# Side-chain requirements of a minibinder against a PspA/IM30 family protein

## The target and its helical site

The target is a PspA/IM30 family protein from Paenibacillus, or possibly one domain of it. The site is almost entirely helical and mixes exposed hydrophobic side chains with acidic and basic ones.

Target sequence: MGILSRFRDVMRVNIGGLLERAEDPEKTIDEYMRQMHRDLGQVKAETAAVQAEESRAKRAFDECAAEVRKLQRYAEKAAESGDEERALKFLEQKAQQAERLGELQNAYEQSAANAAQMKQMQDKLAADLSELETRRTTLKTKLAEAGRLQQTHAGASAGGVEAAFRAAEEQADRALNEAEALAELRDGARKDDLDELIAQLEKGKDANAGD

Starting minibinder, 67 residues: SIEEIKELQKELQELIDELEYVKKYPGEGAEYRIKVLKTHIKRVIAEILIETINVIEEMERKGLGLN

The two are predicted to dock like this:
């Protein structure tokens, strides 16, 4: 079985379809790389925003912890001076702040987990883009060679690679744009295949229960 | 391998479907969840490209292996 048959199989799976190629494959890859670098810049900005949320949550926790410690000191001073009524009031205020401290700890832990998750995903995306940059020259060389063969009626293997890549990008872009448009226009009607997905989930529930 | 590309394409479709659902029916934390999903989608697209290159390079090394 030849390489062309394998690439045709990949192309058949892509929902975006395989359009007639009139574009320069090297320019298409460069365009994709530029878009991915812009996307990485946006992901970096979003990661920084989540990290700022973590910093605010930590500050709020630290401030509340300091208040708890302060109220303890005030209660101790009041008790040493024989003012038991004031000491009990400080301990009551401390107990309220200690409950709030528990809530702030949970909020900090959640925001810290979110920031770590976004940072990890950002770093993985950056590593993938760096690998693509390293392989970009190799890919361009192979596509230029395949383009030369295509002009001599040799085959479509370079076309298959570019088509699969473009179809994956178009599939993602189309779905992201549709999801954003639906969110702006309120709840759009669910597609018929959503009803079928719900039915499959009910079958999957039975399969999970039986297995 | 081509099988790995198919698995990645399936994962991509699932992420896109989840993103559309979260945007249509937002709950608490939807803004953060959307950021994670968009980033994950971009990562999967990059992985598809890398694996496609790996498949091409492997086929070239094997010389189409039709023995």
């Amino acid at each position: 079985m030849g390489i062309l048959s394998r690439f045709r199989d990949v192309m058949r799976v892509n929902i975006g379809g395989l359009l007639e190629r009139a574009e320069d494959p090297e320019k298409t890859i460069d365009e994709y790389m530029r878009q991915m670098h812009r996307d990485l810049g946006q992901v970096k900005a979003e990661t920084a925003a989540v990290q700022a949320e973590e910093s605010r949550a930590k500050r709020a926790f630290d401030e509340c912890a300091a208040e708890v410690r302060k109220l303890q000191r005030y209660a101790e001073k009041a008790a040493e001076s024989g003012d038991e009524e004031r000491a009990l009031k400080f301990l009551e205020q401390k107990a309220q702040q200690a409950e709030r401290l528990g809530e702030l700890q949970n909020a900090y832990e959640q925001s810290a987990a979110n920031a770590a998750q976004m940072k990890q995903m950002q770093d993985k995306l950056a590593a993938d883009l760096s690998e693509l940059e390293t392989r970009r020259t190799t890919l361009k060389t192979k596509l230029a060679e395949a383009g030369r063969l295509q002009q001599t009626h040799a085959g479509a293997s370079a076309g298959g690679v570019e088509a699969a890549f473009r179809a994956a990008e178009e599939q993602a872009d189309r779905a992201l744009n549709e999801a954003e448009a639906l969110a702006e226009l309120r709840d759009g009607a669910r597609k018929d295949d959503l009803d079928e997905l719900i039915a499959q989930l009910e079958k999957g529930k039975d399969a999970n229960a039986g297995d | 391998s081509i099988e790995e590309i198919k698995e990645l394409q399936k994962e991509l479709q699932e992420l896109i479907d989840e993103l559309e659902y979260v945007k249509k029916y937002p709950g608490e934390g939807a803004e953060y969840r959307i950021k994670v999903l968009k980033t994950h989608i971009k990562r999967v697209i990059a992985e598809i490209l890398i694996e496609t290159i790996n498949v091409i390079e492997e086929m070239e090394r094997k010389g189409l292996g039709l023995n």

Every structure and every effect on binding described here is predicted by computation, not measured.

The starting design meets the site with its second helix. At one end, binder Y32 hydrogen-bonds to target N114 and Q117. Binder V36, T39 and H40 then gather around target M121, and binder L49 and I50 rest against target L132. At the far end, binder E57 and E60 form salt bridges with target R135 and K142, respectively. Each step applies one or more replacements to the incumbent, the best design so far, and is judged against it.

## The middle of the second helix

The first step makes the replacement A46L, and the variant ranks worse than the starting design. Binder A46 only grazes target Y32, M36, D128 and L132, and with leucine there the binder cannot be placed reliably. Although much of this patch is hydrophobic, it may leave room for little more than a methyl group.

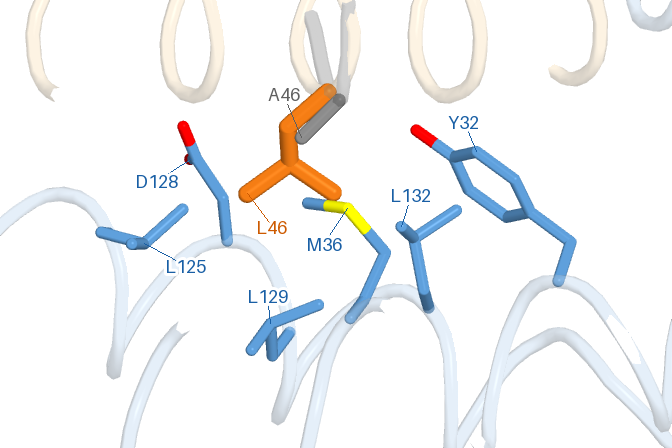
A46L beside target Y32, M36, D128 and L132, with the old side chain in gray, the new one in orange and the target's residues in blue. Here and below, any dashes link polar atoms that lie close in one sampled model; only those that persist from model to model count as bonds in the text.

With I50Y, one helical turn along, predicted affinity is far lower. The isoleucine lies against target D128, E131 and L132, whereas the tyrosine variant yields no dependable complex. A rigid ring tipped with a hydroxyl may fit this surface poorly. The starting design remains the incumbent.

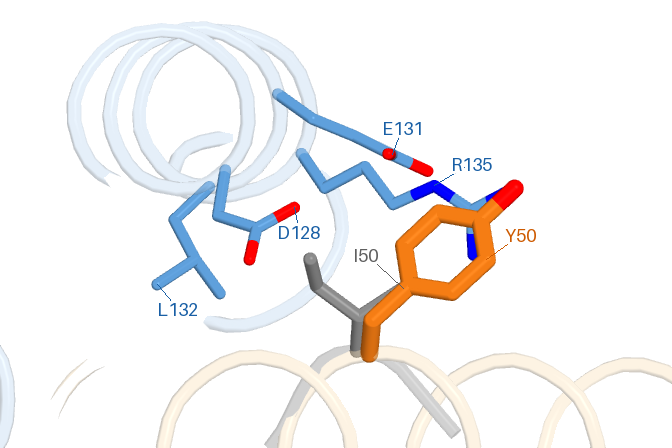
I50Y with target D128, E131, L132 and R135.

K38Q is expected to give a stronger binder. The lysine has no lasting partner on the target, while the glutamine reaches target I3. The binder also moves, bringing its E57 against target K142. A neutral amide plausibly sits more comfortably beside isoleucine than a charge does, though the movement may contribute too. K38Q is carried forward.

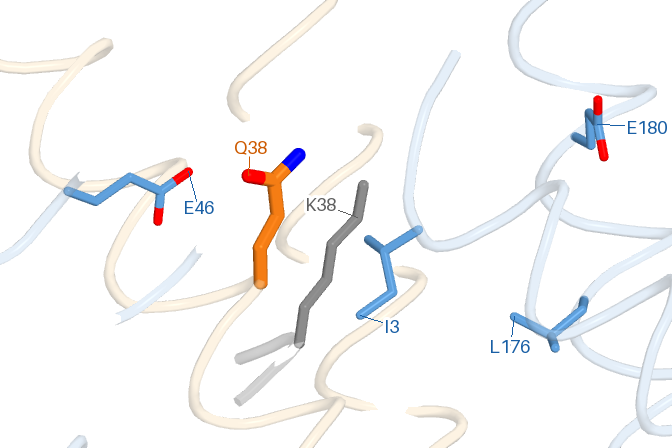
K38Q with target I3, E46, L176 and E180.

## The ends of the binding face and the first helix

The next step combines Y32S and I53Q, and ranks far worse. In the incumbent, binder Y32 touches target V50, N114 and M118 and hydrogen-bonds to Q117 and the N114 backbone, while binder I53 lies against target R135 and L139. No trustworthy arrangement emerges for the variant. Loss of hydrophobic surface at both ends is a likely cause, but the two replacements cannot be assessed separately.

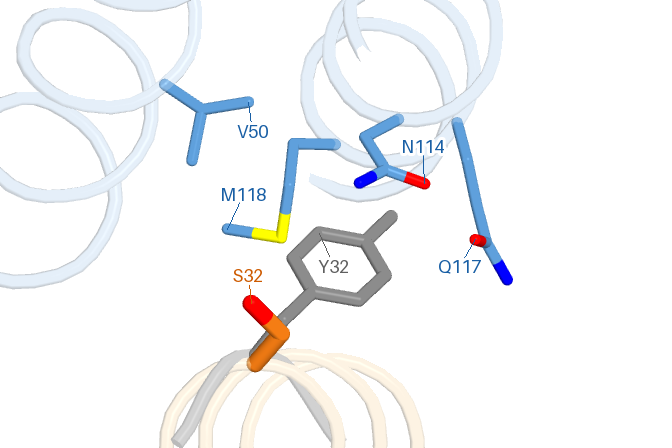
Y32S with target V50, N114, Q117 and M118.

Q13W, in the first helix, lowers predicted affinity. Neither side chain engages the target consistently, but the binder repositions and loses the contacts of its K42 with target L125 and its E57 with target K142. The cost appears to be indirect, and glutamine stays.

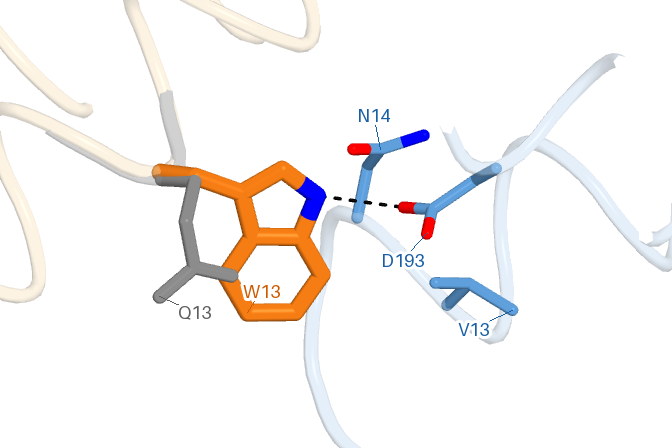
Q13W with target V13, N14 and D193.

## Around target M36, M121 and L125

K42R preserves a positive charge on the second helix, and the variant is expected to be a weaker binder. The lysine lies along target D39 and L125; with arginine, the binder's placement becomes uncertain. Since the charge is unchanged, the broader guanidinium group may be the difficulty.

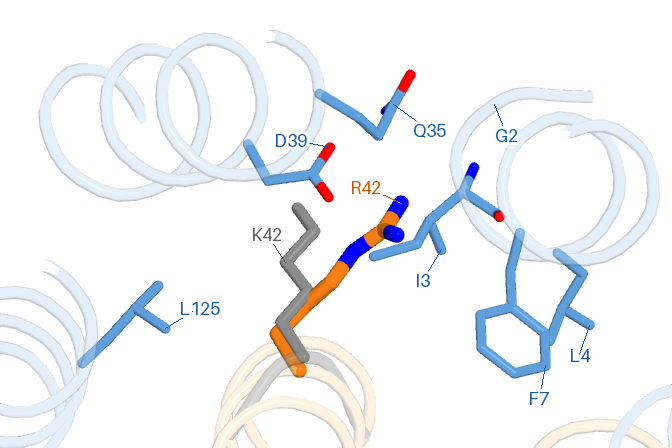
K42R among target residues including F7, Q35, D39 and L125.

A46L is now applied to the incumbent carrying Q38, and it ranks far worse. Alanine's light contacts with target M36, D128 and L132 again give way to a complex that cannot be modelled reliably. A penalty in both backgrounds supports the inference that space here is tight.

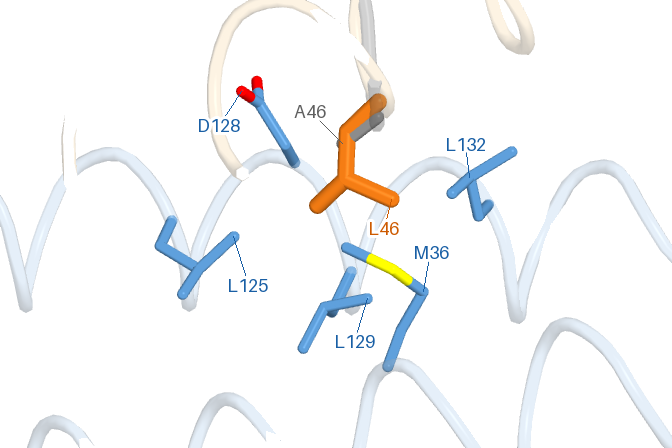
A46L with target M36, L125, D128, L129 and L132.

Pairing K24I with A46D gives a far lower predicted affinity. Binder K24, in the first helix, has no regular partner, A46 brushes the same patch as before, and the variant has no well-defined position on the target. Aspartate would put a negative charge beside target D128 and among hydrophobic side chains. That is a reasonable explanation, although K24I cannot be excluded.

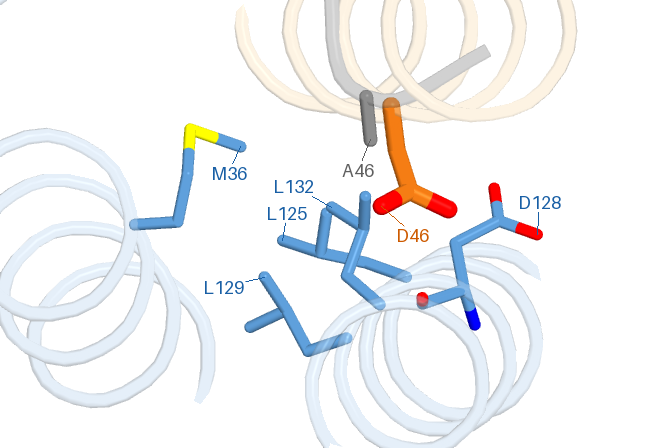
A46D with target M36, L125, D128, L129 and L132.

H40N, on the second helix, ranks worse. Histidine rests on target M121, which the smaller asparagine scarcely reaches. As the binder moves, its K42 gains a salt bridge to target D39 and its I56 meets target K142, but binder Y32 leaves target V50 and binder K42 leaves target L125. The gains apparently do not repay the lost packing, and the incumbent still carries only K38Q.

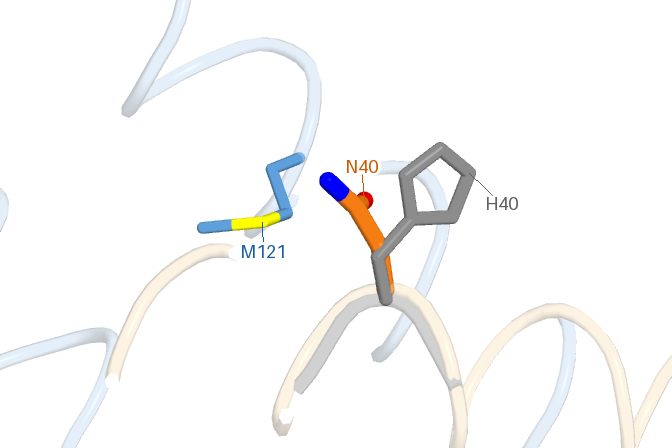
H40N beside target M121.

## The first helix and the target's N-terminal region

K23E reverses a charge on the first helix, and the design is expected to be a far stronger binder. Neither residue holds a persistent contact at this stage, but the binder settles differently: its E20 forms a salt bridge with target R8, while its K42 parts from target L125. Removing a positive charge may ease the approach to target R8. This variant becomes the incumbent.

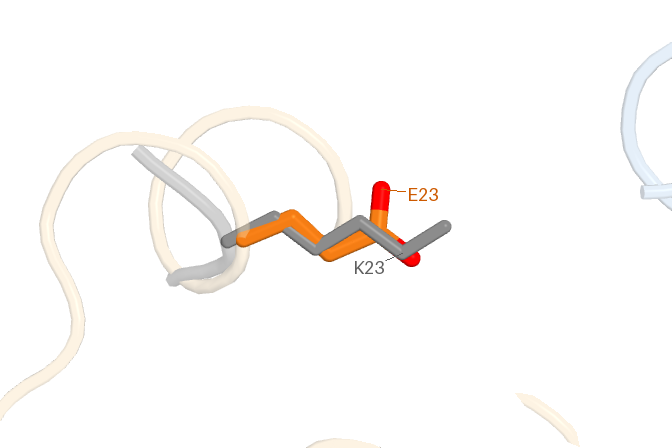
K23E, with no target residue near enough to be drawn.

Predicted affinity is higher with L19A, one turn away. The leucine only skims target L4, whereas alanine sits against it. Elsewhere, binder K42 regains target L125, binder I48 meets target I15, and binder E57 forms a salt bridge with target K142. A shorter side chain can improve packing by letting helices approach each other, which may be what happens here. L19A is kept.

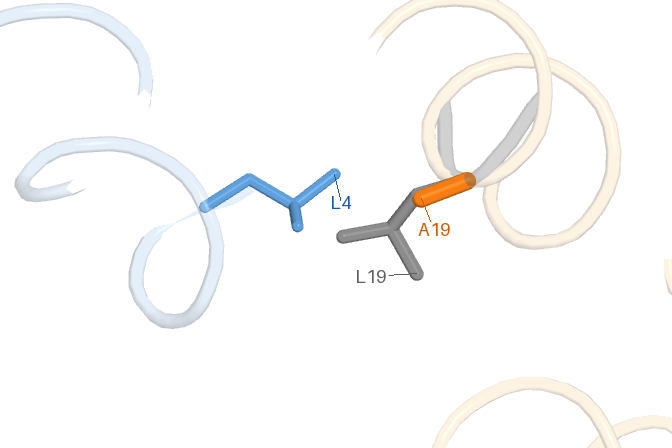
L19A beside target L4.

E4K, near the binder's N-terminus, leaves the ranking about the same. Neither residue has a stable partner. Binder Y32 gains packing with target Q117, while binder I48, I50 and I53 lose contact with target I15, D128 and I29, respectively. These changes have no evident net effect, and the incumbent retains E4.

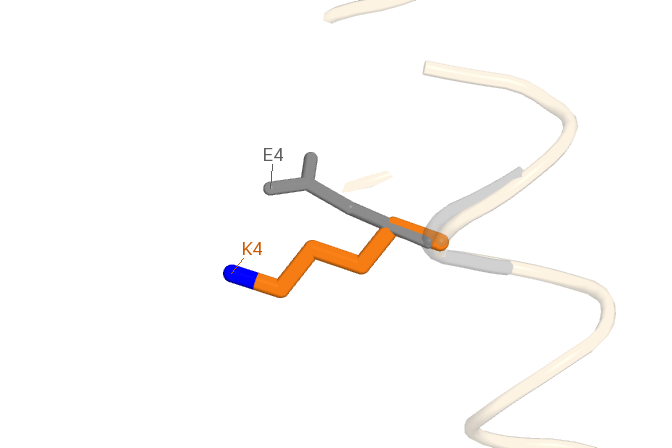
E4K, with no target residue close enough to appear.

## The face opposite target L125 and D128

With I50W, predicted affinity is essentially unchanged. Tryptophan keeps the contacts with target E131 and L132 and exchanges D128 for R135. Binder H40 and K42 lose their packing with target M121 and L125, perhaps offset by binder E47 no longer lying near the similarly charged target D128. Bulk alone therefore seems not to explain the earlier tyrosine result, although that arose in a different background. Isoleucine is retained.

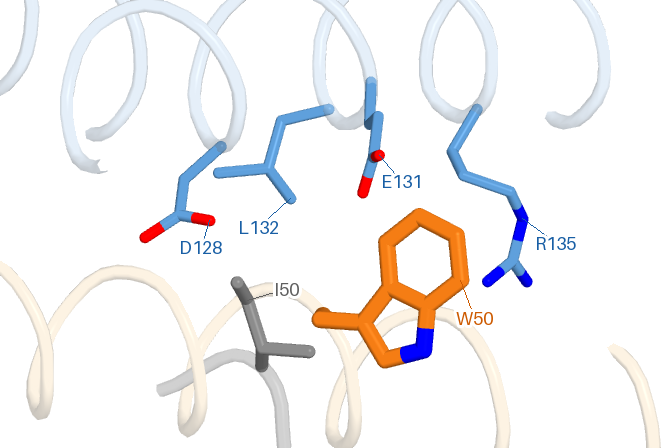
I50W with target D128, E131, L132 and R135.

The following step introduces K42L and E47H together, and the design ranks better. Leucine gives up the lysine's hydrogen bond to target Q42, keeps target F7, D39 and L125, and adds M36. Histidine replaces a glutamate that lay close to the acidic target D128, and both touches and hydrogen-bonds to that residue.

The binder also shifts: its Y32, K35 and Q38 gain packing with target Q117, M118 and I3, while its Y32, T39 and H40 lose target M118, V43 and M121. A better hydrophobic match and relief of charge repulsion are both plausible, and neither is isolated. Both replacements enter the incumbent.

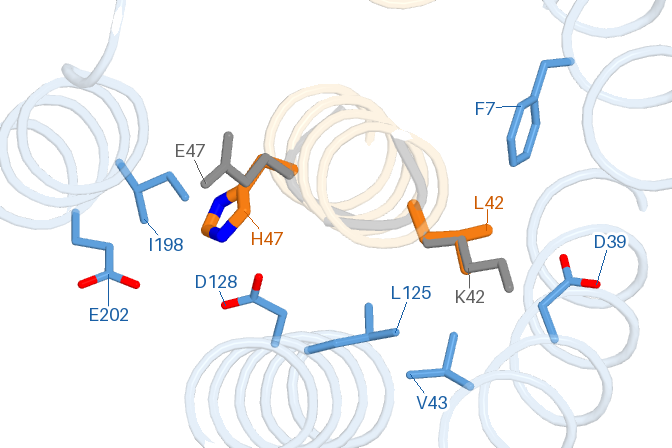
K42L and E47H among target residues including F7, D39, V43, L125 and D128.

R43P is expected to make a weaker binder. Arginine forms a salt bridge with target D128 and lies along K124 and L125, despite sharing the charge of K124. Proline keeps that packing and removes the repulsion, but forfeits the salt bridge, and contacts around binder Y32, V36 and T39 rearrange. Lacking a backbone amide hydrogen, proline may also distort the second helix. Arginine stays.

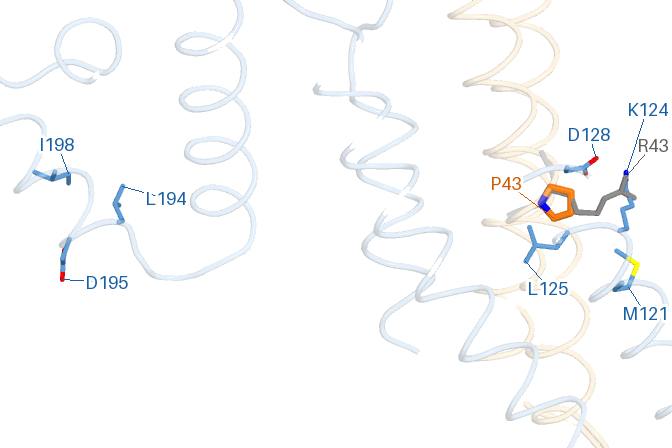
R43P among target residues including M121, K124, L125 and D128.

## The edge beside target L4 and F7

E23M ranks about level with the incumbent. By now binder E23 rests against target L4, and methionine does likewise with no other change in contacts. The negative charge thus seems dispensable, though glutamate is kept.

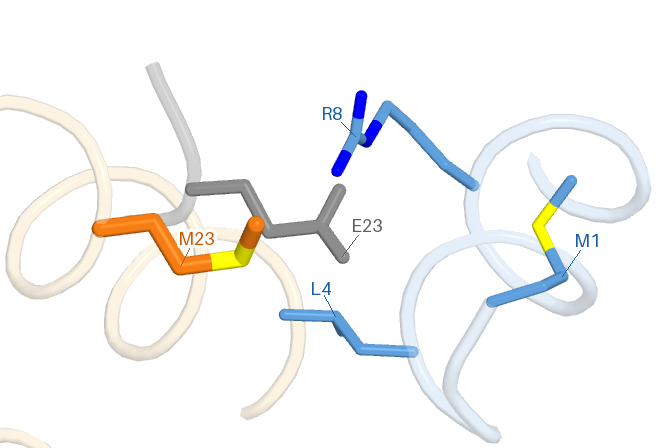
E23M with target M1, L4 and R8.

E23F produces no appreciable change in predicted affinity and is not adopted. The ring keeps the contact with target L4, and binder I53 picks up target I29. Since acidic, flexible nonpolar and aromatic side chains fare alike in this background, the earlier gain at position 23 may owe more to removing lysine than to adding glutamate.

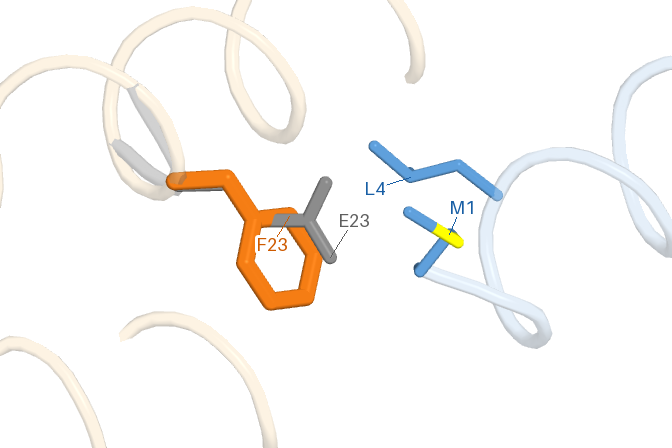
E23F with target M1 and L4.

With I41R, on the second helix, the design is expected to bind about as strongly as the incumbent. Arginine maintains isoleucine's contact with target F7, presumably through its aliphatic stem. Binder K35 gains a salt bridge to target E46, and binder T39 and A46 gain packing with target V43 and M36, while binder A19 and E60 lose target L4 and L143. The exchanges appear to balance, and I41 remains.

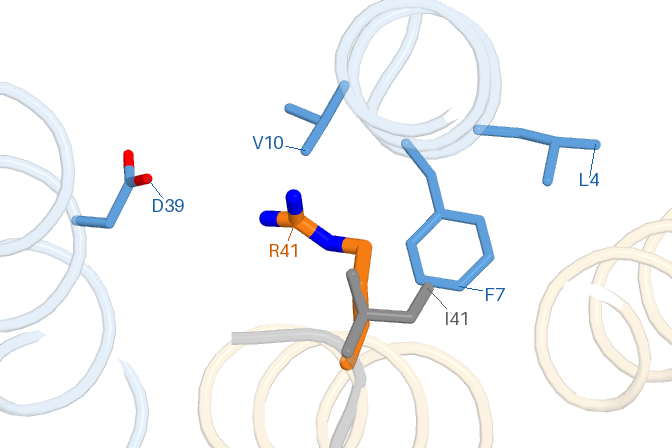
I41R with target L4, F7, V10 and D39.

## The interface as a whole

The best design carries L19A, K23E, K38Q, K42L and E47H. It ranks far better than the starting design, and its interface is predicted with confidence.

Final sequence: SIEEIKELQKELQELIDEAEYVEKYPGEGAEYRIKVLQTHILRVIAHILIETINVIEEMERKGLGLN

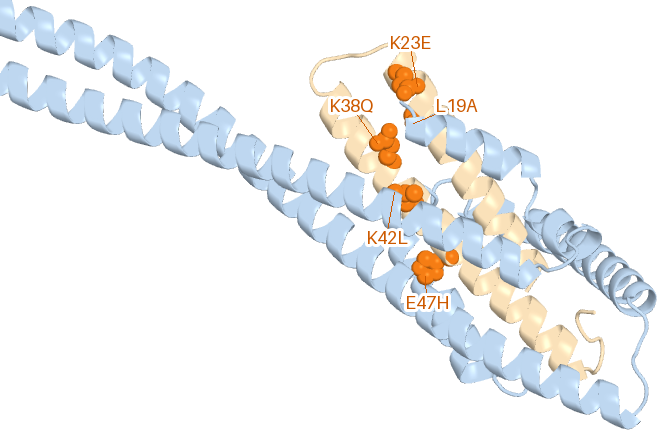
The whole final complex, with the target in pale blue, the binder in pale orange and side chains that differ from the start as orange spheres.

The predictions favor a second helix with a hydrophobic face flanked by complementary polar groups. Binder L42 and I45 cover target F7 and M36, binder L49 and I50 cover target L132, and binder I53 and I56 meet target L139. Binder Y32 supplies a ring and hydrogen bonds at one end, binder R43 and H47 pair with target D128, and binder E57 bridges target R135 and K142. The evidence for L42 and H47 is joint, as is that for Y32 and I53. Histidine is preferred to asparagine at binder position 40, and glutamine to lysine at 38.

On the first helix, the predictions favor a small residue at 19 against target L4, and glutamate, methionine or phenylalanine in place of lysine at 23. In the final model, binder E20 pairs with target R8, binder L12 and I16 cover target M11, and binder K6 bridges target E169 and D173, although these positions are not varied.

Above all, the predictions favor keeping alanine at binder position 46. They disfavor leucine there, and probably aspartate, along with tyrosine at 50, arginine at 42, proline at 43 and tryptophan at 13. Lysine at 4, arginine at 41 and tryptophan at 50 are tolerated but bring no predicted gain.